Mutating a minibinder against an E2/UBC family protein

The target is E2/UBC family protein E from Actinomycetes.

Target sequence: MALADLQEALIAEGYAASITGDFVTFPYVVPVGAHAGTTVQIGLQAPDFPINPPGGVHVSPRLQHPGDSAHHASTLGPAWIYWSRPYPDWPQSARSASDYLAHLRKLFSQFVATAA

Starting binder: SLSPDEKEAFKIIEDMKRRLEAGELIPTREFDKVIDDIFEKNPHLVETNPEFKRLLQEAYDLVYKQ

Structure prediction before any mutation:
């Protein structure tokens, strides 16, 4: 129910979302940040959607997360990495797929190609 | 040459960047909804236009670091 609701909402947003085990996965053209314009695969576990957001983002290919933490092994397999990045303002949002996609855009915006 | 929707996307981001540089606080929720609409109308712009990619990054840096 919750995972299928997220899948349907992502399809409505125009993503080719499918269910693999406990994940919704979809191809995603990175919209901003150093990887903008590239296509990655996004995986989301959402057992309590929309009450709770996904707990974080699974990404393939493996991208180094900016900062000093939040990289974890992904249960989707070795070609994936998990970013443990909570969405603390979720209760103040509309709790929609669109709100989570905005969070995802913000996360990708943190990749900087060069400082100099 | 840019489509009318692409020209509008540039104008919107340039205007928001100008407002942020002038010290206006733009709520992140408002910003996110504007970006949503731009990508709905222009799903491939960032793939095809390096100037838009740069402009969008500058706007994100201003909004989320204000």
């Amino acid at each position: 129910m919750a995972l299928a609701d997220l899948q349907e909402a992502l399809i409505a947003e125009g993503y080719a979302a499918s269910i693999t085990g406990d994940f919704v996965t979809f191809p995603y053209v990175v919209p901003v940040g150093a990887h903008a314009g590239t296509t990655v695969q996004i995986g989301l576990q959402a057992p309590d959607f929309p009450i709770n957001p996904p707990g974080g983002v699974h990404v393939s290919p493996r991208l180094q997360h900016p900062g000093d933490s939040a990289h974890h092994a992904s249960t989707l397999g070795p070609a994936w990495i998990y970013w443990s990045r909570p969405y603390p303002d979720w209760p103040q949002s509309a709790r929609s797929a669109s709100d989570y996609l905005a969070h995802l855009r913000k996360l990708f915006s943190q990749f900087v190609a060069t400082a100099a | 040459s840019l489509s009318p929707d692409e020209k509008e996307a540039f104008k919107i981001i340039e205007d928001m960047k100008r407002r942020l540089e002038a010290g206006e606080l733009i709520p992140t929720r408002e910003f996110d909804k504007v970006i949503d609409d731009i990508f709905e109308k222009n799903p491939h712009l960032v793939e095809t236009n390096p100037e838009f990619k740069r402009l969008l990054q500058e706007a994100y840096d201003l909004v989320y670091k204000q």

All structures and binding effects here are computed predictions, not experimental findings.

Q: Are the binder mutations Glu47 to Asp, Leu56 to Ile and Gln57 to Arg predicted to mature affinity?

A: No, predicted affinity erodes sharply. In the starting binder, our incumbent, Glu47 rests against target Val29 and Gly37, Leu56 meets target Val32, and Gln57 hydrogen-bonds to the backbone of target Gly33 and Ser109. The variant has no reliable placement, and no single mutation can be blamed.

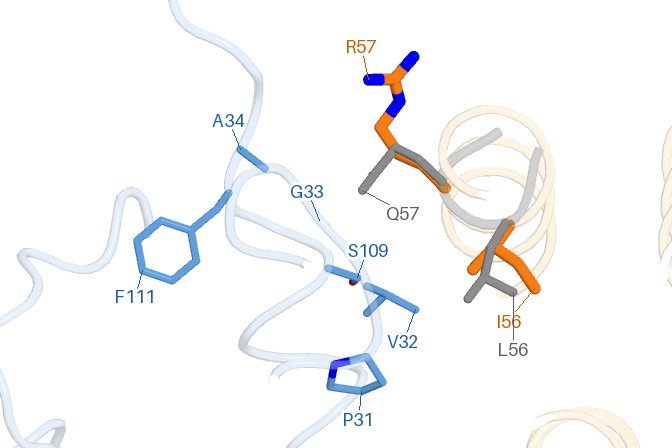
Binder Gln57 to Arg and Leu56 to Ile near target Val32, Gly33 and Ser109, with old side chains gray, new ones orange and target residues blue. Throughout, dashed lines are the polar contacts of just the one model drawn; the text goes by what most predictions agree on, which may be fewer bonds.

Q: Is Ile35 to Leu a predicted upgrade over the incumbent?

A: No, it is a large downgrade. Ile35, in the binder's second helix, leans on target Arg105. Leucine only moves a branch in the side chain, yet the modelled complex becomes uncertain, which the contacts do not explain.

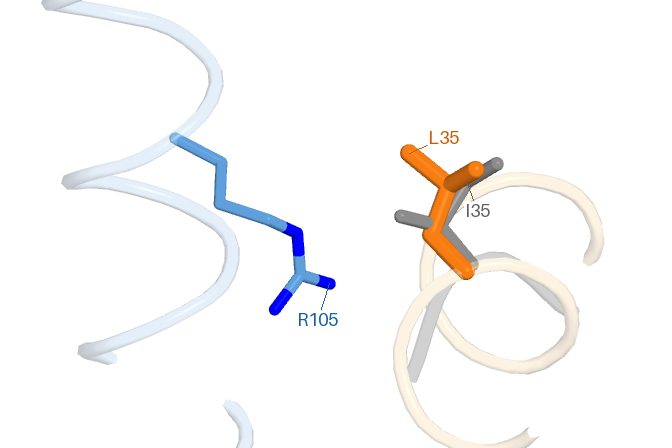
Ile35 to Leu beside target Arg105, with the variant overlaid on the earlier pose.

Q: Is a variant with Arg29 to Ile, Leu56 to Val and Tyr60 to Met expected to outperform the incumbent?

A: No, it underperforms badly, with no dependable pose. Binder Arg29 only grazes the target, but Tyr60, in the third helix, lies against target Val32, Arg105 and Ser109 and hydrogen-bonds to that arginine. Losing its ring and hydroxyl while shortening Leu56 may hollow out this patch.

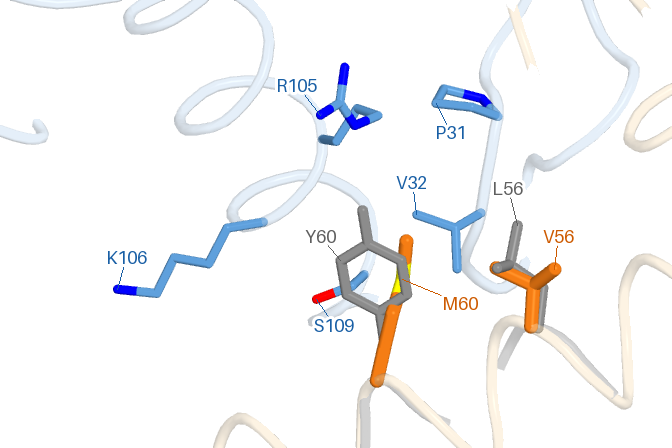
Tyr60 to Met and Leu56 to Val near target Val32, Arg105 and Ser109, overlaid on the earlier pose.

Q: Do Ile35 to Asn, Glu47 to Gln and Gln57 to Phe weaken or strengthen the modelled association?

A: They weaken it greatly, leaving no convincing pose. Asparagine puts a polar group where isoleucine meets target Arg105, and phenylalanine cannot make glutamine's hydrogen bonds to the target backbone. Either could contribute.

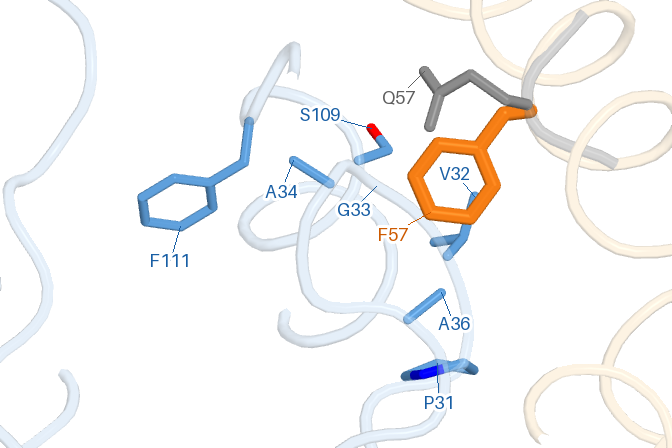
Gln57 to Phe near target Gly33 and Ser109, overlaid on the earlier pose.

Q: Would Glu47 to Ala count as affinity-maturing in the predictions?

A: No, predicted affinity stays flat. Alanine still touches target Gly37 but lets go of Val29, so the long acidic side chain seems dispensable. The starting binder remains the incumbent.

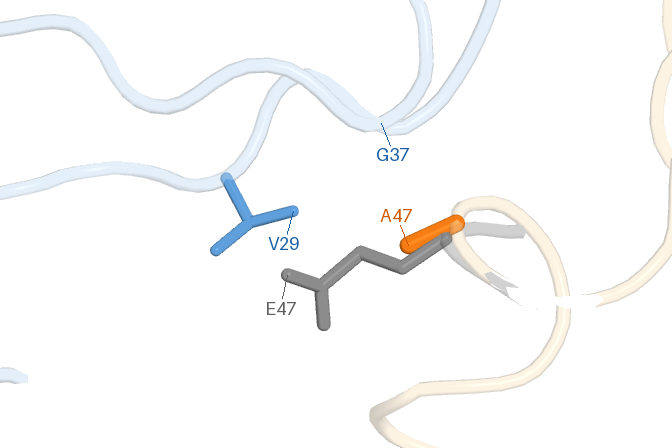
Glu47 to Ala beside target Val29 and Gly37.

Q: Are Phe39 to Met, Glu47 to Ala and Lys53 to Arg together a predicted upgrade?

A: Yes, they are, and all three enter the incumbent. Binder Arg53 lies along target Ala36 and Gly37, giving up lysine's hydrogen bond to the Ala36 backbone. Ala47 meets target Val29, while Met39 only brushes target Pro31 and Arg105, where phenylalanine sat snugly. Binder Glu40 also comes near the like-charged target Glu13. These contacts offer no clear reason for the gain.

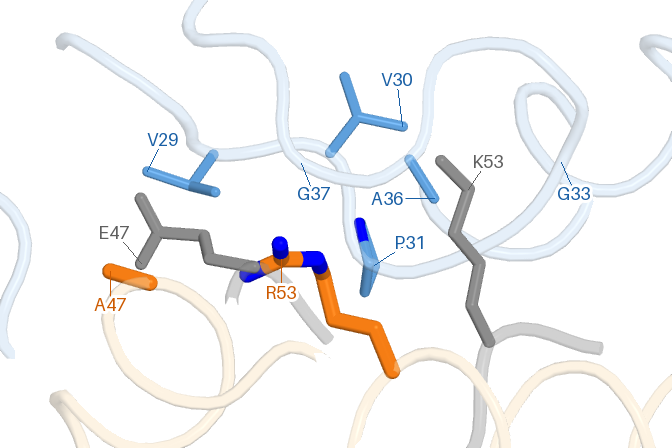
Lys53 to Arg and Glu47 to Ala near target Val29, Ala36 and Gly37.

Q: Is a variant with Glu40 to Asp and Gln57 to Glu expected to outperform the incumbent?

A: No, it falls far short and cannot be placed reliably. Aspartate keeps a negative charge at the position facing target Glu13. Glutamate lacks glutamine's hydrogen-bond donor, which may cost the link to the backbone of target Gly33.

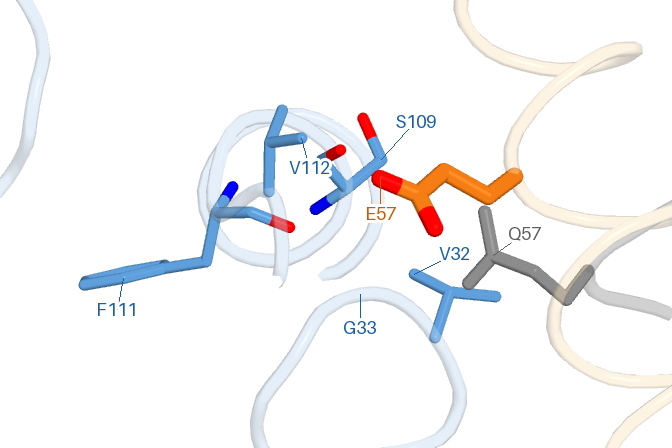
Gln57 to Glu near target Val32, Gly33 and Ser109.

Q: Does Val46 to Asn weaken or strengthen the modelled association?

A: It weakens it. Valine sits against target Pro31; asparagine keeps that contact and adds a hydrogen bond to the proline's backbone. However, the binder shifts, and its Ala47 and Arg53 leave target Val29 and Gly37, respectively. This spot appears to prefer a nonpolar side chain.

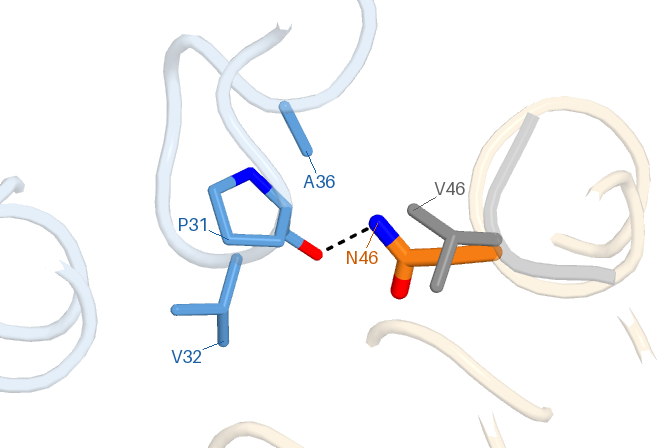
Val46 to Asn near target Pro31, with the old binder overlaid on the new pose.

Q: Are Glu40 to Arg and Pro43 to Arg predicted to mature affinity?

A: Yes, they mature it, and both join the incumbent. Arg40 replaces a like-charge encounter with a salt bridge to target Glu13. Where proline hardly reached the target, Arg43 lies against Gly14 and Tyr15 and hydrogen-bonds to Tyr15 and the Glu13 backbone. Both plausibly help, though this step cannot divide the credit.

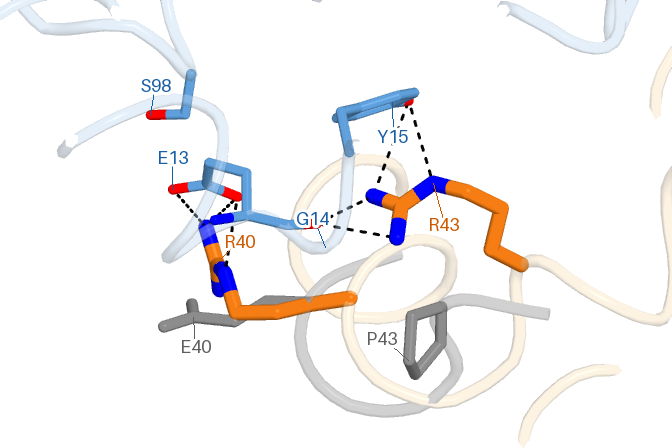
Pro43 to Arg and Glu40 to Arg near target Glu13, Gly14 and Tyr15.

Q: Are Arg40 to Tyr, Ala47 to Val and Tyr60 to Lys a predicted upgrade?

A: No, they are a steep downgrade, with no trustworthy pose. Tyrosine cannot keep the salt bridge to target Glu13, and lysine swaps an aromatic ring for a positive charge near target Arg105. Both are plausible costs.

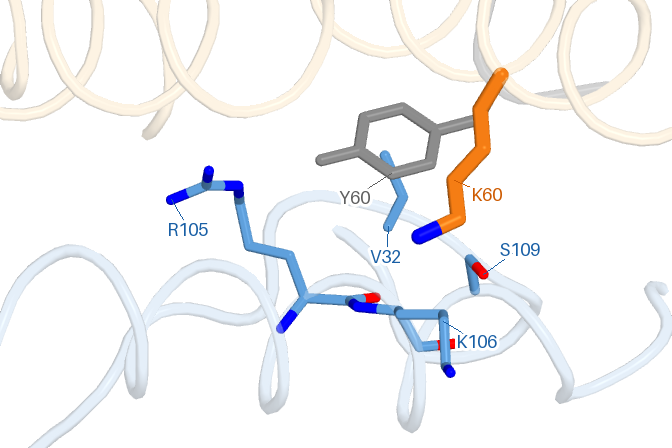
Tyr60 to Lys near target Val32, Arg105 and Ser109, overlaid on the earlier pose.

Q: Is Ala47 to Val alone expected to outperform the incumbent?

A: No, performance is on par, and Ala47 stays. Valine touches target Val29 just as alanine does. This suggests that the previous step's trouble lies with the mutations at binder positions 40 or 60.

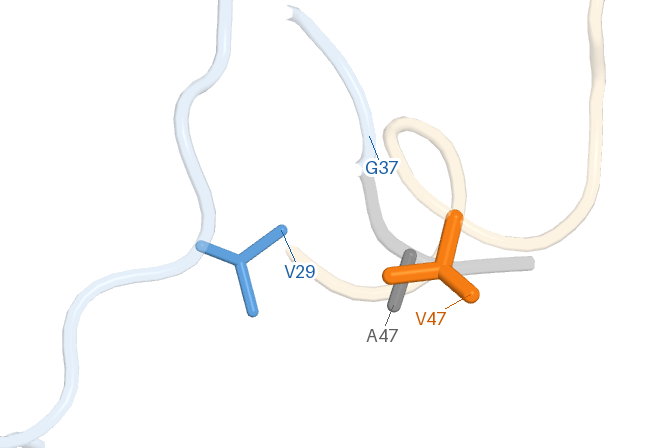
Ala47 to Val beside target Val29 and Gly37.

Q: Do Asp36 to Glu, Ala47 to Lys and Leu56 to His weaken or strengthen the modelled association?

A: They weaken it. Glu36 keeps the salt bridge to target Arg105 and reaches Leu101, but sits near the acidic Glu13. Lys47 still meets target Val29. His56 stays against target Pro31 and Val32, adding a hydrogen bond to the proline's backbone, while binder Tyr60 trades its hydrogen bond from target Arg105 to Ser109. Polar histidine may suit this nonpolar patch poorly, but its effect is not isolated.

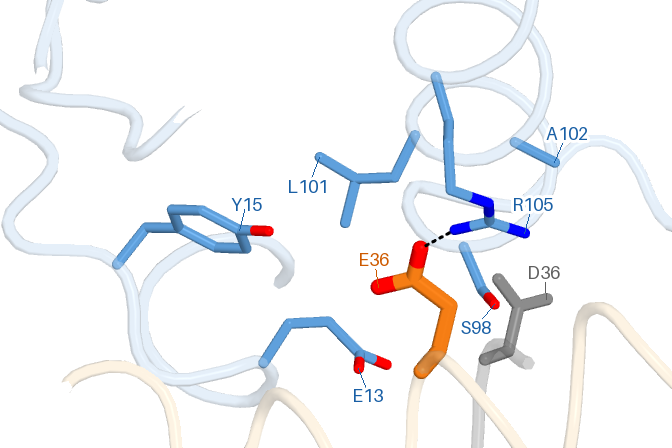
Asp36 to Glu among target Glu13, Leu101 and Arg105.

Q: Would Arg43 to Lys count as affinity-maturing in the predictions?

A: No, predicted affinity stays level, and Arg43 remains. Lysine still lies against target Gly14 and Tyr15 and bonds to the Glu13 backbone. The hydrogen bond to Tyr15 goes, apparently at little cost.

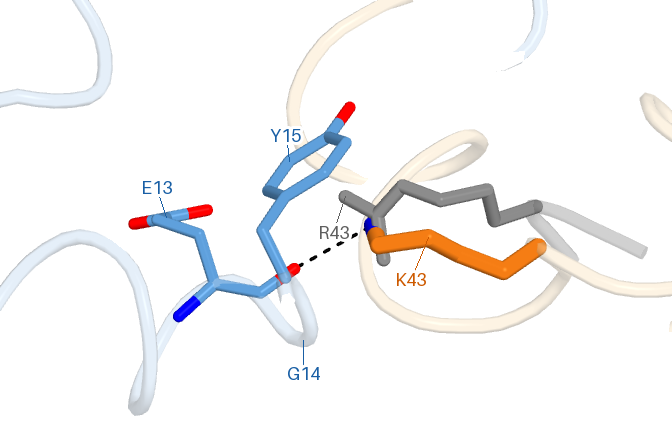
Arg43 to Lys beside target Glu13, Gly14 and Tyr15.

Q: Is Arg43 to Gln a predicted upgrade over the incumbent?

A: No, it is a sideways move. Glutamine keeps the hydrogen bonds to target Tyr15 and the Glu13 backbone, although binder Asp36 loses its salt bridge to target Arg105. Reach and a hydrogen-bond donor seem to matter more than charge at position 43.

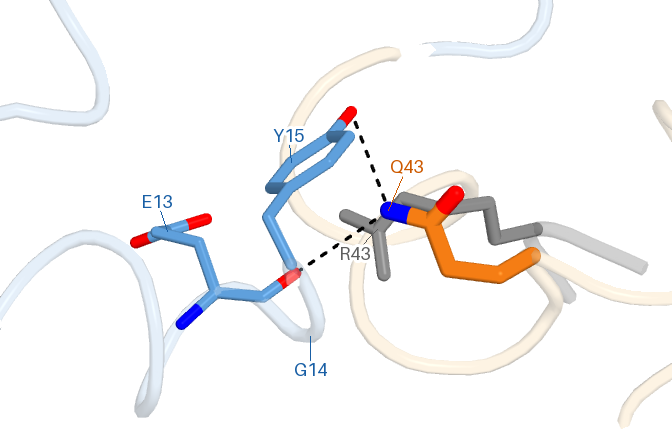
Arg43 to Gln beside target Glu13, Gly14 and Tyr15.

Q: Is Arg53 to Lys expected to outperform the incumbent?

A: No, the two are on par, so Arg53 stays. Lysine keeps the contact with target Ala36 and leaves Gly37, which binder Ala47 now touches. Either long, basic side chain appears to serve.

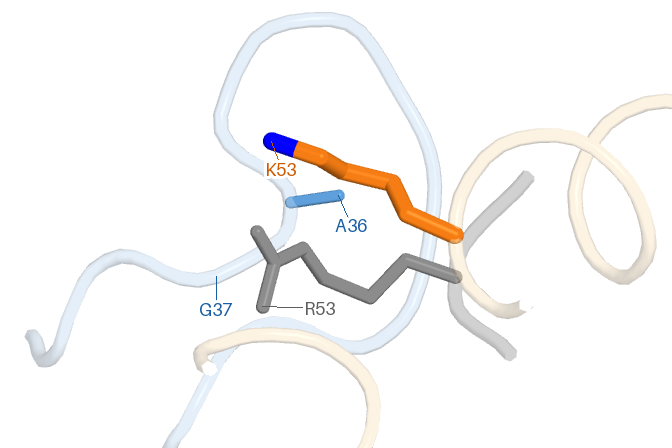
Arg53 to Lys beside target Ala36 and Gly37.

Q: Does Ile35 to Leu weaken or strengthen the incumbent's modelled association?

A: It strengthens it and is carried forward. Leucine leans on target Arg105 as isoleucine does. Nearby, binder Asp32 exchanges a backbone hydrogen bond for a salt bridge with that arginine, and Asp36 gains a hydrogen bond to target Ser98 while nearing Glu13. The same mutation fares very poorly in the starting binder, so its value evidently depends on the surrounding sequence.

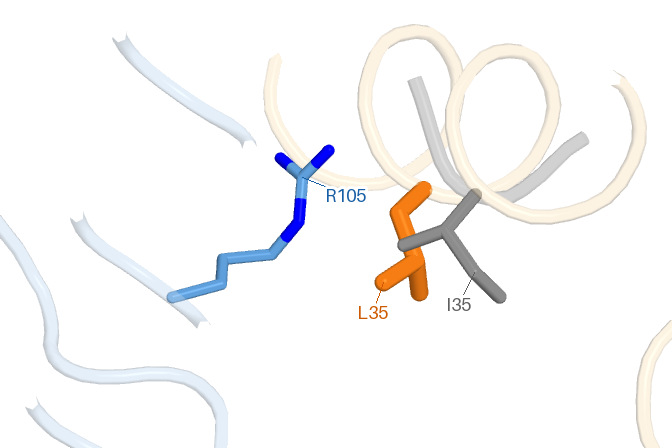
Ile35 to Leu beside target Arg105.

This variant is the best overall, with a confidently modelled interface and far better predicted binding than the start. It carries Ile35 to Leu, Phe39 to Met, Glu40 to Arg, Pro43 to Arg, Glu47 to Ala and Lys53 to Arg.

Final binder: SLSPDEKEAFKIIEDMKRRLEAGELIPTREFDKVLDDIMRKNRHLVATNPEFRRLLQEAYDLVYKQ

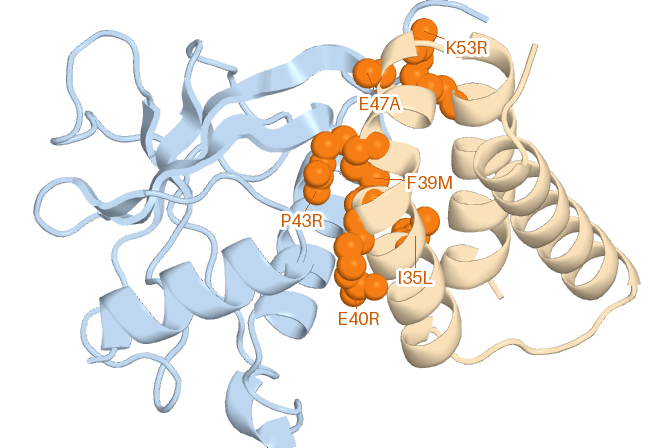
The final complex, with the target pale blue, the binder pale orange and the mutated side chains as orange spheres.

The predictions favor a binder that surrounds target Arg105 with acidic Asp32 and Asp36 and nonpolar Leu35, the leucine helping only in the later background. Facing target Glu13, they favor a positive charge at position 40. Near target Gly14 and Tyr15, position 43 takes a long hydrogen-bond donor, with Arg, Lys and Gln about equal.

Along the target stretch from Val29 to Val32, the favored design places nonpolar Met39, Val46 and Leu56, followed by Gln57 bonding to the target's Gly33 backbone and Tyr60 covering its Val32 and Ser109. Binder position 47 tolerates Ala or Val, and position 53 Arg or Lys.

The predictions argue against Asn at position 46, despite its added hydrogen bond. They also suggest leaving Leu56, Gln57 and Tyr60 in place: every variant that replaces any of them fares worse, although each carries other mutations too.